# Side-chain edits to a minibinder against a bacterial ester cyclase

The binder covered a surface of a bacterial ester cyclase formed by a helix and neighbouring loops, where charged side chains lay among small and hydrophobic ones. All structures and binding outcomes described here were computed, not measured.

Target sequence: MTSDSEYNKALVRAHYEATANHFDPPAIDDQVGEDFFDHAAGARLGPEGVKRHIQGMKVVFPDLRVTIEDIIAEGDRVAVRARWQGTHSADFRGIPASHERIEFTGMVFWRIADGKIRERWASVDLLGPLKEAAEV

Starting binder, 76 residues: MDKEFVESMKEVLRAYLAGELSKQEFFERALAIFSEFMERYYDPEDPKFKKLLALFFAALYDRDSAKELLEFLESQ

The predicted pose of the binder on its target:
């Protein structure tokens, strides 16, 4: 449905605002289903897992920002092409903090049901830029 | 650091790294332990707390980061 697609896109846009762009725990509780499964993490996170994920990510990138470059929706699916920017401020996955500003990009696929986020698939190229910045 | 948290989390990490827990079982138990700890202690400016958050985040995505978290806790 076209109206469902616009609602689902708006929910995903708001979710990026409540997570990467501004950590907003009450908004995350409203947006995310209790059964939310993140295939990139390989686990059901729920709203609590999302909040812990973002807290950790913001330790690594305190100034993290996400820009949605494309967003499309059909049925219960939303697909996003996005760009993240942030300063690599803490050790992460064996890569020492470089204190360099990095940019990384990715594709994210979301499933929405009953007005809430239920699933996420993601392909995000984070490690490449981190390794290059650490080698400078 | 909170002794109950450290010992409980080490137990879960050891079981996970030994192949005794699925990633889902690991995450569910680890999240519950972390959440209970945060009811007793929350200081986003404490360097140890920040390190726990970053390592917990990383451990969701790779086994080497889970090993690093265990090593960090063993040093506490």
């Amino acid at each position: 449905m076209t109206s469902d697609s616009e609602y689902n896109k708006a929910l995903v846009r708001a979710h990026y605002e409540a997570t990467a762009n501004h950590f907003d725990p009450p908004a995350i509780d409203d947006q995310v289903g209790e059964d939310f499964f993140d295939h990139a993490a390989g686990a059901r996170l729920g709203p609590e897992g999302v909040k812990r994920h973002i807290q950790g990510m913001k330790v690594v990138f305190p100034d993290l920002r996400v820009t949605i470059e494309d967003i499309i929706a059909e049925g219960d699916r939303v697909a996003v092409r996005a760009r993240w920017q942030g300063t690599h401020s803490a050790d992460f996955r064996g890569i020492p903090a470089s204190h360099e500003r990095i940019e990384f990009t990715g594709m994210v696929f979301w499933r929405i049901a009953d007005g809430k986020i239920r699933e996420r698939w993601a392909s995000v190229d984070l490690l490449g830029p981190l390794k290059e910045a650490a080698e400078v | 650091m909170d002794k109950e948290f450290v010992e409980s989390m080490k137990e879960v990490l050891r079981a996970y790294l030994a192949g005794e827990l699925s990633k889902q079982e690991f995450f569910e138990r680890a999240l519950a332990i972390f959440s209970e700890f945060m009811e007793r202690y929350y200081d986003p400016e404490d360097p140890k707390f920040k390190k726990l958050l970053a390592l917990f985040f990383a451990a969701l995505y790779d086994r080497d980061s889970a090993k690093e978290l265990l090593e960090f806790l063993e040093s506490q």

In the starting model, binder helix 2 lay along target residues 41–52, while helix 3 reached from target Ala40 to Val59 and Phe92. Each candidate was compared with the baseline, the best design up to that point. All edits were in the binder.

## Tyr61Gln

Tyr61Gln came out far behind in the prediction. On helix 3, the tyrosine had rested against target Ala40, Ala41 and His53, hydrogen-bonding to the histidine. Glutamine only grazed target Phe92 and Arg93, and binder contacts with Gln55 disappeared, suggesting that little compensated for the missing ring.

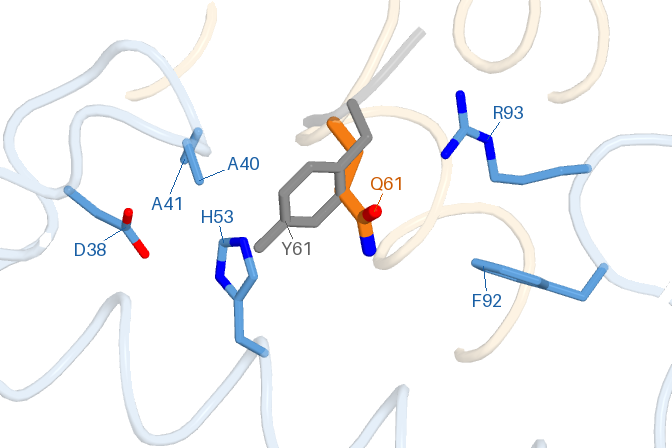
Tyr61Gln near target His53, Phe92 and Arg93, with the old side chain gray, the new one orange and target residues blue. The close-ups each come from a single predicted structure, whose polar contacts are dashed; the text follows the consensus of the predictions, so the two can differ.

## Gln24Arg

Gln24Arg also fell far behind in the prediction. This helix 2 glutamine had hydrogen-bonded to the backbone of target Arg44. Arginine reached target Phe37 but gave up that bond and brought positive charge close to Arg44, both plausible costs.

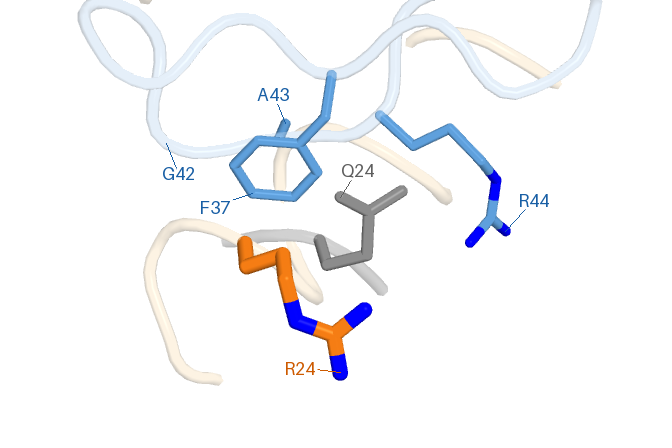
Gln24Arg with target Phe37, Ala43 and Arg44.

## Gln24Arg + Ser35Thr + Met38Leu

These helix 2 edits finished far behind in the prediction. Thr35 touched target Glu48 and hydrogen-bonded to Arg52, both barely reached by serine, and Leu38 preserved methionine's contact with Arg52. Arg24, however, met only target Phe37 and again lacked the backbone bond.

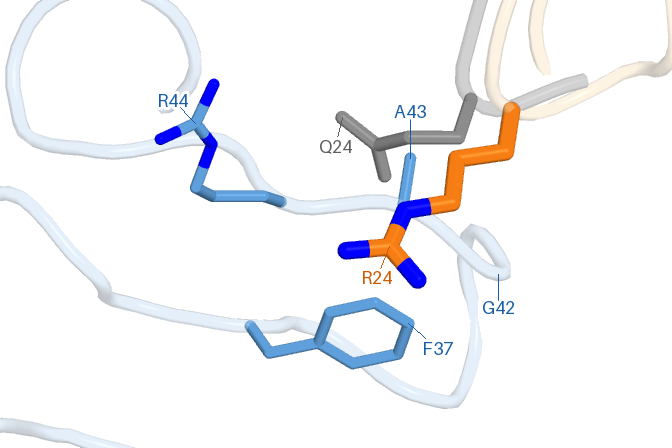
Gln24Arg beside target Phe37, Ala43 and Arg44.

## Leu53Phe + Phe57Leu + Tyr61Phe

The prediction put this helix 3 candidate far behind, with no reliable placement on the target. The edits enlarged the side chain facing target Gln55 and Val59, removed the ring over Gly56, and deleted the hydroxyl that bonded to His53. Their effects could not be separated.

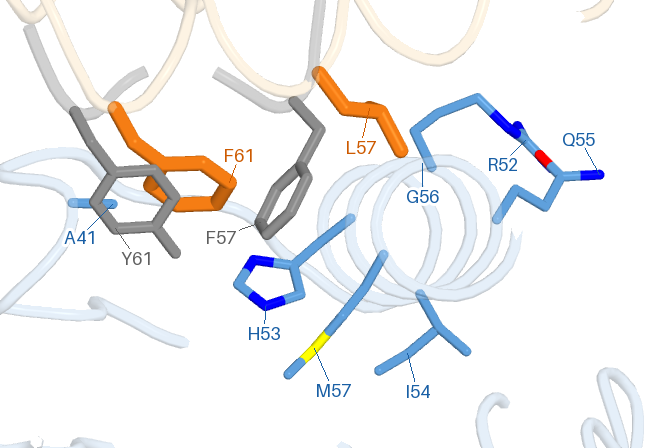
Tyr61Phe and Phe57Leu overlaid on the earlier pose, near target His53, Gly56 and Met57.

## Gln24Arg + Phe27Ile + Phe57Trp

This combination came out ahead in the prediction and became the baseline. Trp57 kept phenylalanine's contacts with target His53, Gly56, Met57 and Phe92, extended to Val60 and Leu126, and hydrogen-bonded to His53. Glycine leaves room for a broad ring, so the indole may have filled this patch better.

On helix 2, Ile27 traded target Leu45 and Gly49 for Ala41, and Arg24 again approached Arg44. Binder Glu28 gained a bond to the Arg44 backbone, and Tyr61 one to target Asp38. No single edit could be credited.

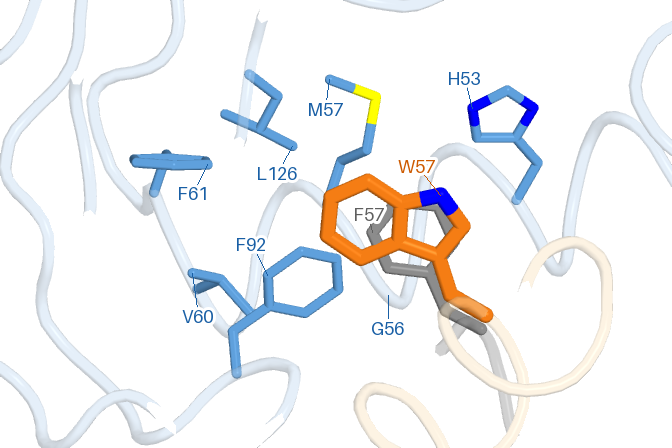
Phe57Trp among target His53, Gly56, Met57, Val60, Phe92 and Leu126.

## Arg24Leu + Asp62Glu + Ser65Trp

These edits landed far behind in the prediction. Leu24 still touched target Phe37 and Ala43, loop residue Glu62 kept the salt bridge to Arg93, and Trp65 on helix 4 added contact with Arg93 and Gly94. Lost interactions, including binder Glu28's bond to the target backbone, may have outweighed that addition.

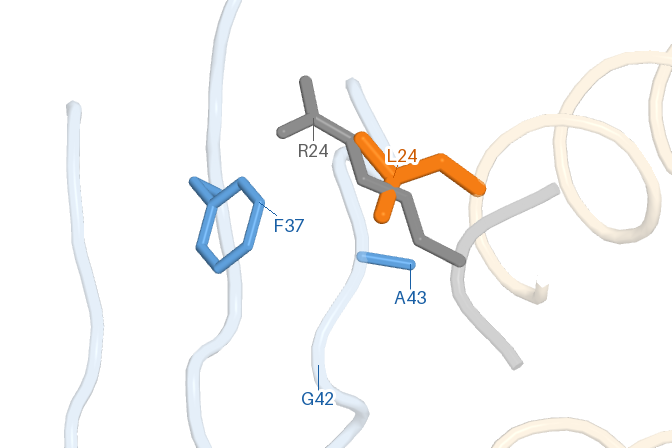
Arg24Leu with target Phe37, Gly42 and Ala43.

## Arg24Gly + Leu31Ala + Ala54Glu

Far behind in the prediction, this candidate yielded no trustworthy complex. It removed a side chain from target Phe37, shortened the leucine covering Leu45, Gly49 and Arg52, and introduced charge where alanine had met Val59. Glycine might also have weakened helix 2.

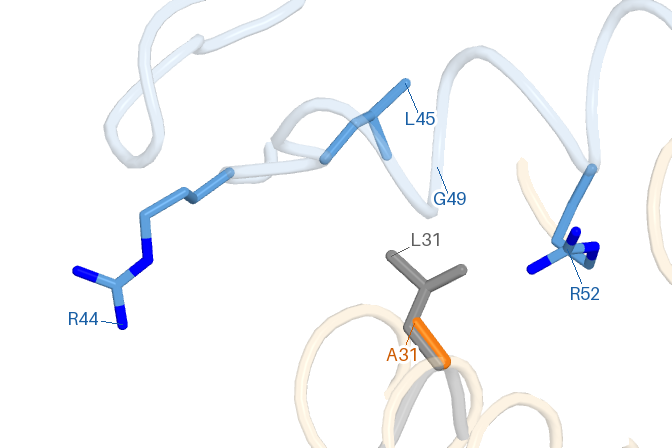
Leu31Ala superimposed on the earlier pose, near target Leu45, Gly49 and Arg52.

## Ile27Gln + Trp57Leu + Tyr61Arg

This set likewise came out far behind in the prediction, its position on the target unresolved. A polar residue replaced the isoleucine against target Ala41 and Ala43, and both aromatic rings around His53 were removed, probably sacrificing much hydrophobic contact.

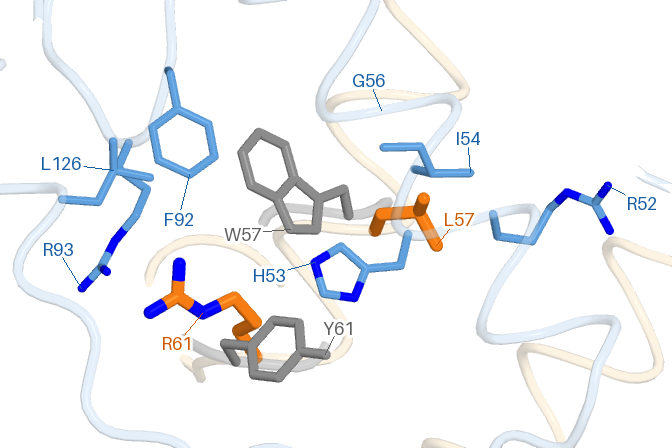
Trp57Leu and Tyr61Arg placed on the earlier pose, near target His53, Gly56 and Phe92.

## Trp57Arg

Trp57Arg alone left the design far behind in the prediction, without a dependable binding arrangement. A flexible, charged chain was presumably a poor substitute for an indole against target Met57, Val60, Phe92 and Leu126.

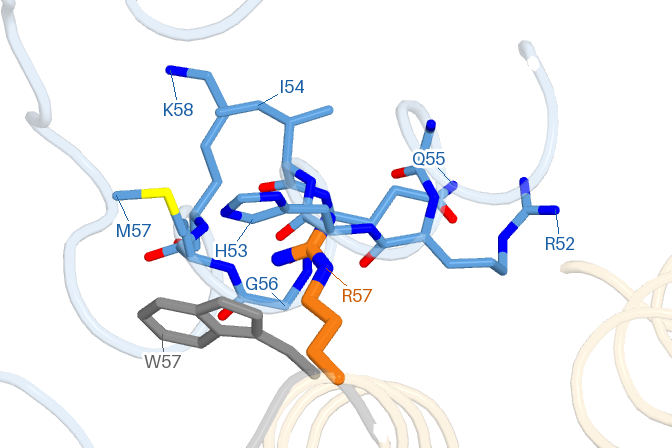
Trp57Arg overlaid on the earlier pose, beside target His53, Gly56 and Met57.

## Arg24Ile + Lys50Phe + Asp62Glu

The prediction placed these edits far behind and did not settle on a complex. The original residues had touched target Phe37, Val59 and Arg93, respectively. With no new contacts to inspect, the cause remained unclear.

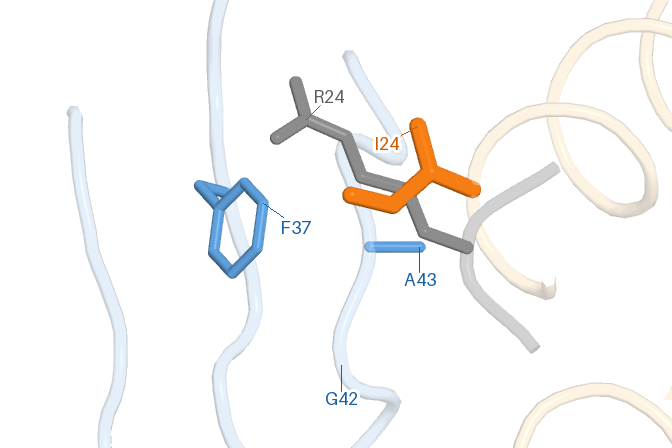
Arg24Ile with target Phe37, Gly42 and Ala43.

## Arg24Lys + Leu60Phe + Asp62Pro

This candidate ended far behind in the prediction. Phe60 on helix 3 reached target His53, whereas leucine had only brushed Ala41. However, Lys24 lost target Phe37, proline could not form the salt bridge to Arg93, and binder Tyr61 lost its bond to Asp38. Together these losses offered a likely explanation.

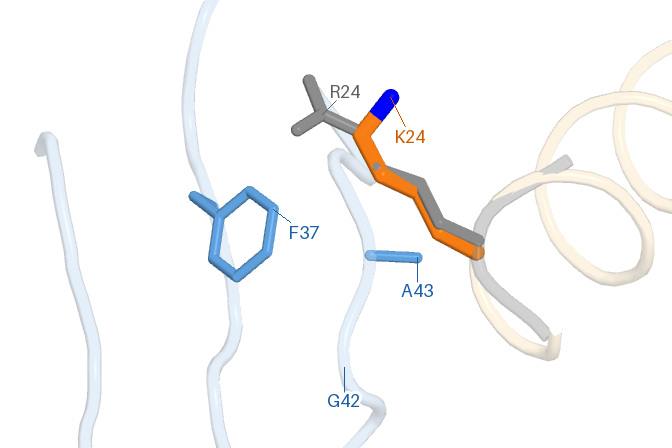
Arg24Lys near target Phe37, Gly42 and Ala43.

## Lys50Glu

Lys50Glu came out behind in the prediction. Both side chains touched target Val59 from helix 3, so the contacts did not explain the cost of reversing the charge.

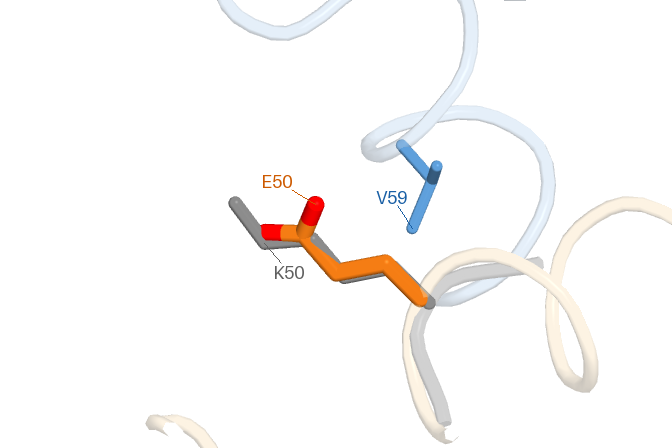
Lys50Glu beside target Val59.

## Tyr61Gln

On the Trp57-containing baseline, Tyr61Gln came out ahead in the prediction and was carried forward. It surrendered tyrosine's hydrogen bonds to target Asp38 and His53, but glutamine now settled against Phe92 and Arg93 and hydrogen-bonded to the latter. Binder Tyr42 also regained its bond to target Gln55. In the starting design, the same edit had barely reached this loop and fallen far behind, so its value apparently depended on the surrounding binder residues.

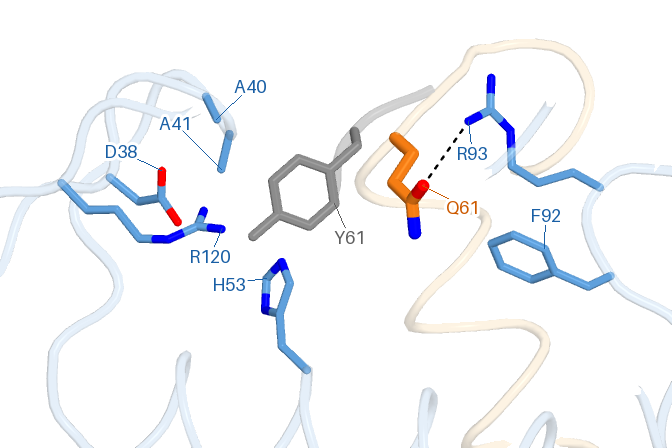
Tyr61Gln with target Asp38, His53, Phe92 and Arg93.

## Lys50Glu + Ala54Leu + Ser65Glu

These edits came out behind in the prediction. Residues 50 and 54 still met target Val59, and Glu65 leaned on Arg93, but binder Tyr42 lost its bond to Gln55. Lys50Glu, already unfavorable alone, may have contributed.

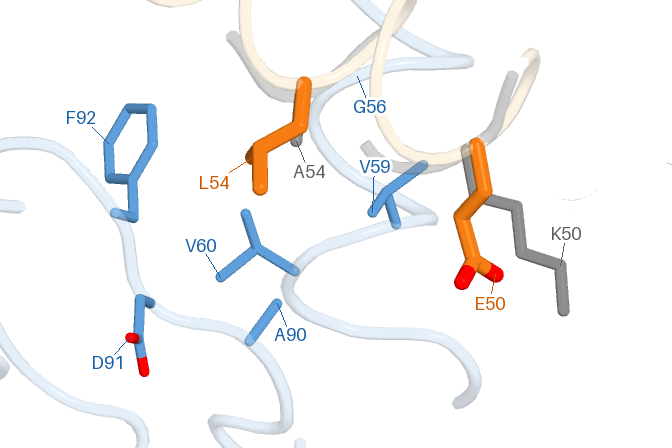
Ala54Leu and Lys50Glu near target Val59, Val60 and Phe92.

## Ile27Leu + Leu53Ser + Trp57Phe

This candidate fell far behind in the prediction, and the binder moved to another surface. Leu27 met target Ile72 and Glu74, Phe57 lay near Ile72, Ala79 and Met107, and Ser53 made little contact. Shrinking the side chains that had covered target Gln55, Val59 and Phe92 may have loosened the original site.

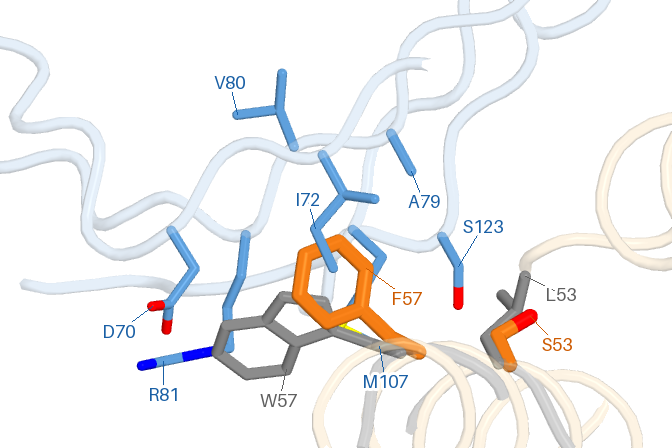
Trp57Phe and Leu53Ser near target Ile72, Ala79 and Met107, with the old binder laid onto the new pose.

## Lys3Gln + Ser35Thr + Leu60Trp

These edits moved ahead in the prediction and were kept. Leu60 had scarcely reached target His53, whereas tryptophan spread across Leu45, Gly49, Arg52 and His53. Thr35 made fuller contact with target Glu48, Gln3 on helix 1 had no stable target contact, and Trp57 lost Val60. The new indole was a plausible source of the gain, although it was never tested alone.

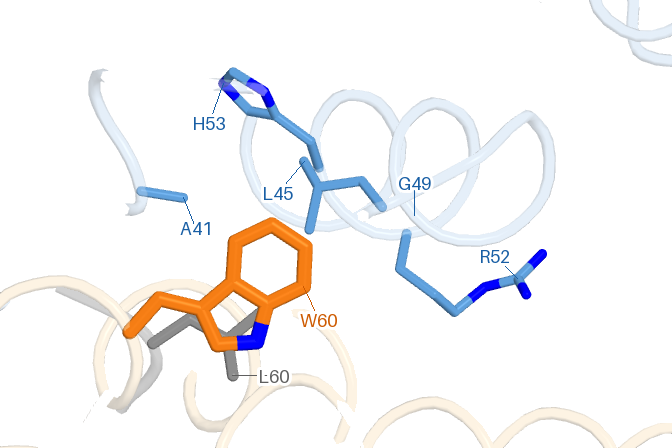
Leu60Trp against target Leu45, Gly49, Arg52 and His53.

## The resulting design and the target's preferences

That candidate was the best overall, far ahead of the start in the prediction and with a confidently modelled interface. It carried Lys3Gln + Gln24Arg + Phe27Ile + Ser35Thr + Phe57Trp + Leu60Trp + Tyr61Gln.

Final binder: MDQEFVESMKEVLRAYLAGELSKREFIERALAIFTEFMERYYDPEDPKFKKLLALFWAAWQDRDSAKELLEFLESQ

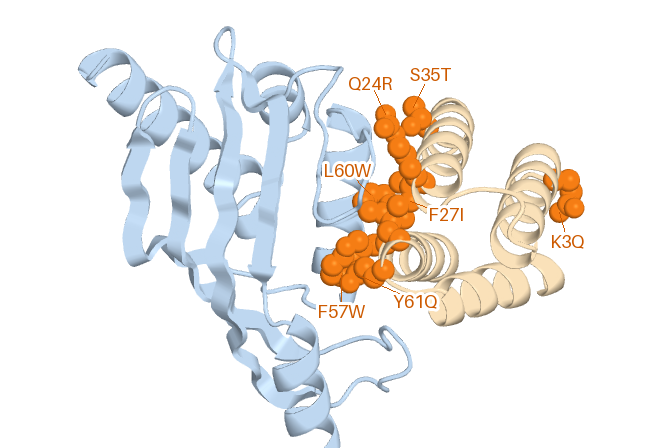
The final complex, with the target pale blue, the binder pale orange and side chains differing from the start as orange spheres.

The predictions favored broad aromatic side chains against the target helix: binder Trp57 over Gly56, Met57 and Phe92, and Trp60 over Leu45, Gly49 and His53. Hydrophobic binder residues flanked them, with Ile27 on target Ala43, Leu31 on Leu45, and Leu53 and Ala54 on Val59. At the edges, the favored design offered polar partners: Glu28 for target Arg44, Tyr42 for Gln55, and Gln61 and Asp62 for Arg93.

The predictions argued against arginine at binder position 57, glutamate at 50, and combinations that shrank the hydrophobic contacts. Arg24 and Gln61 were favored only alongside other edits, and neither helped the starting design by itself.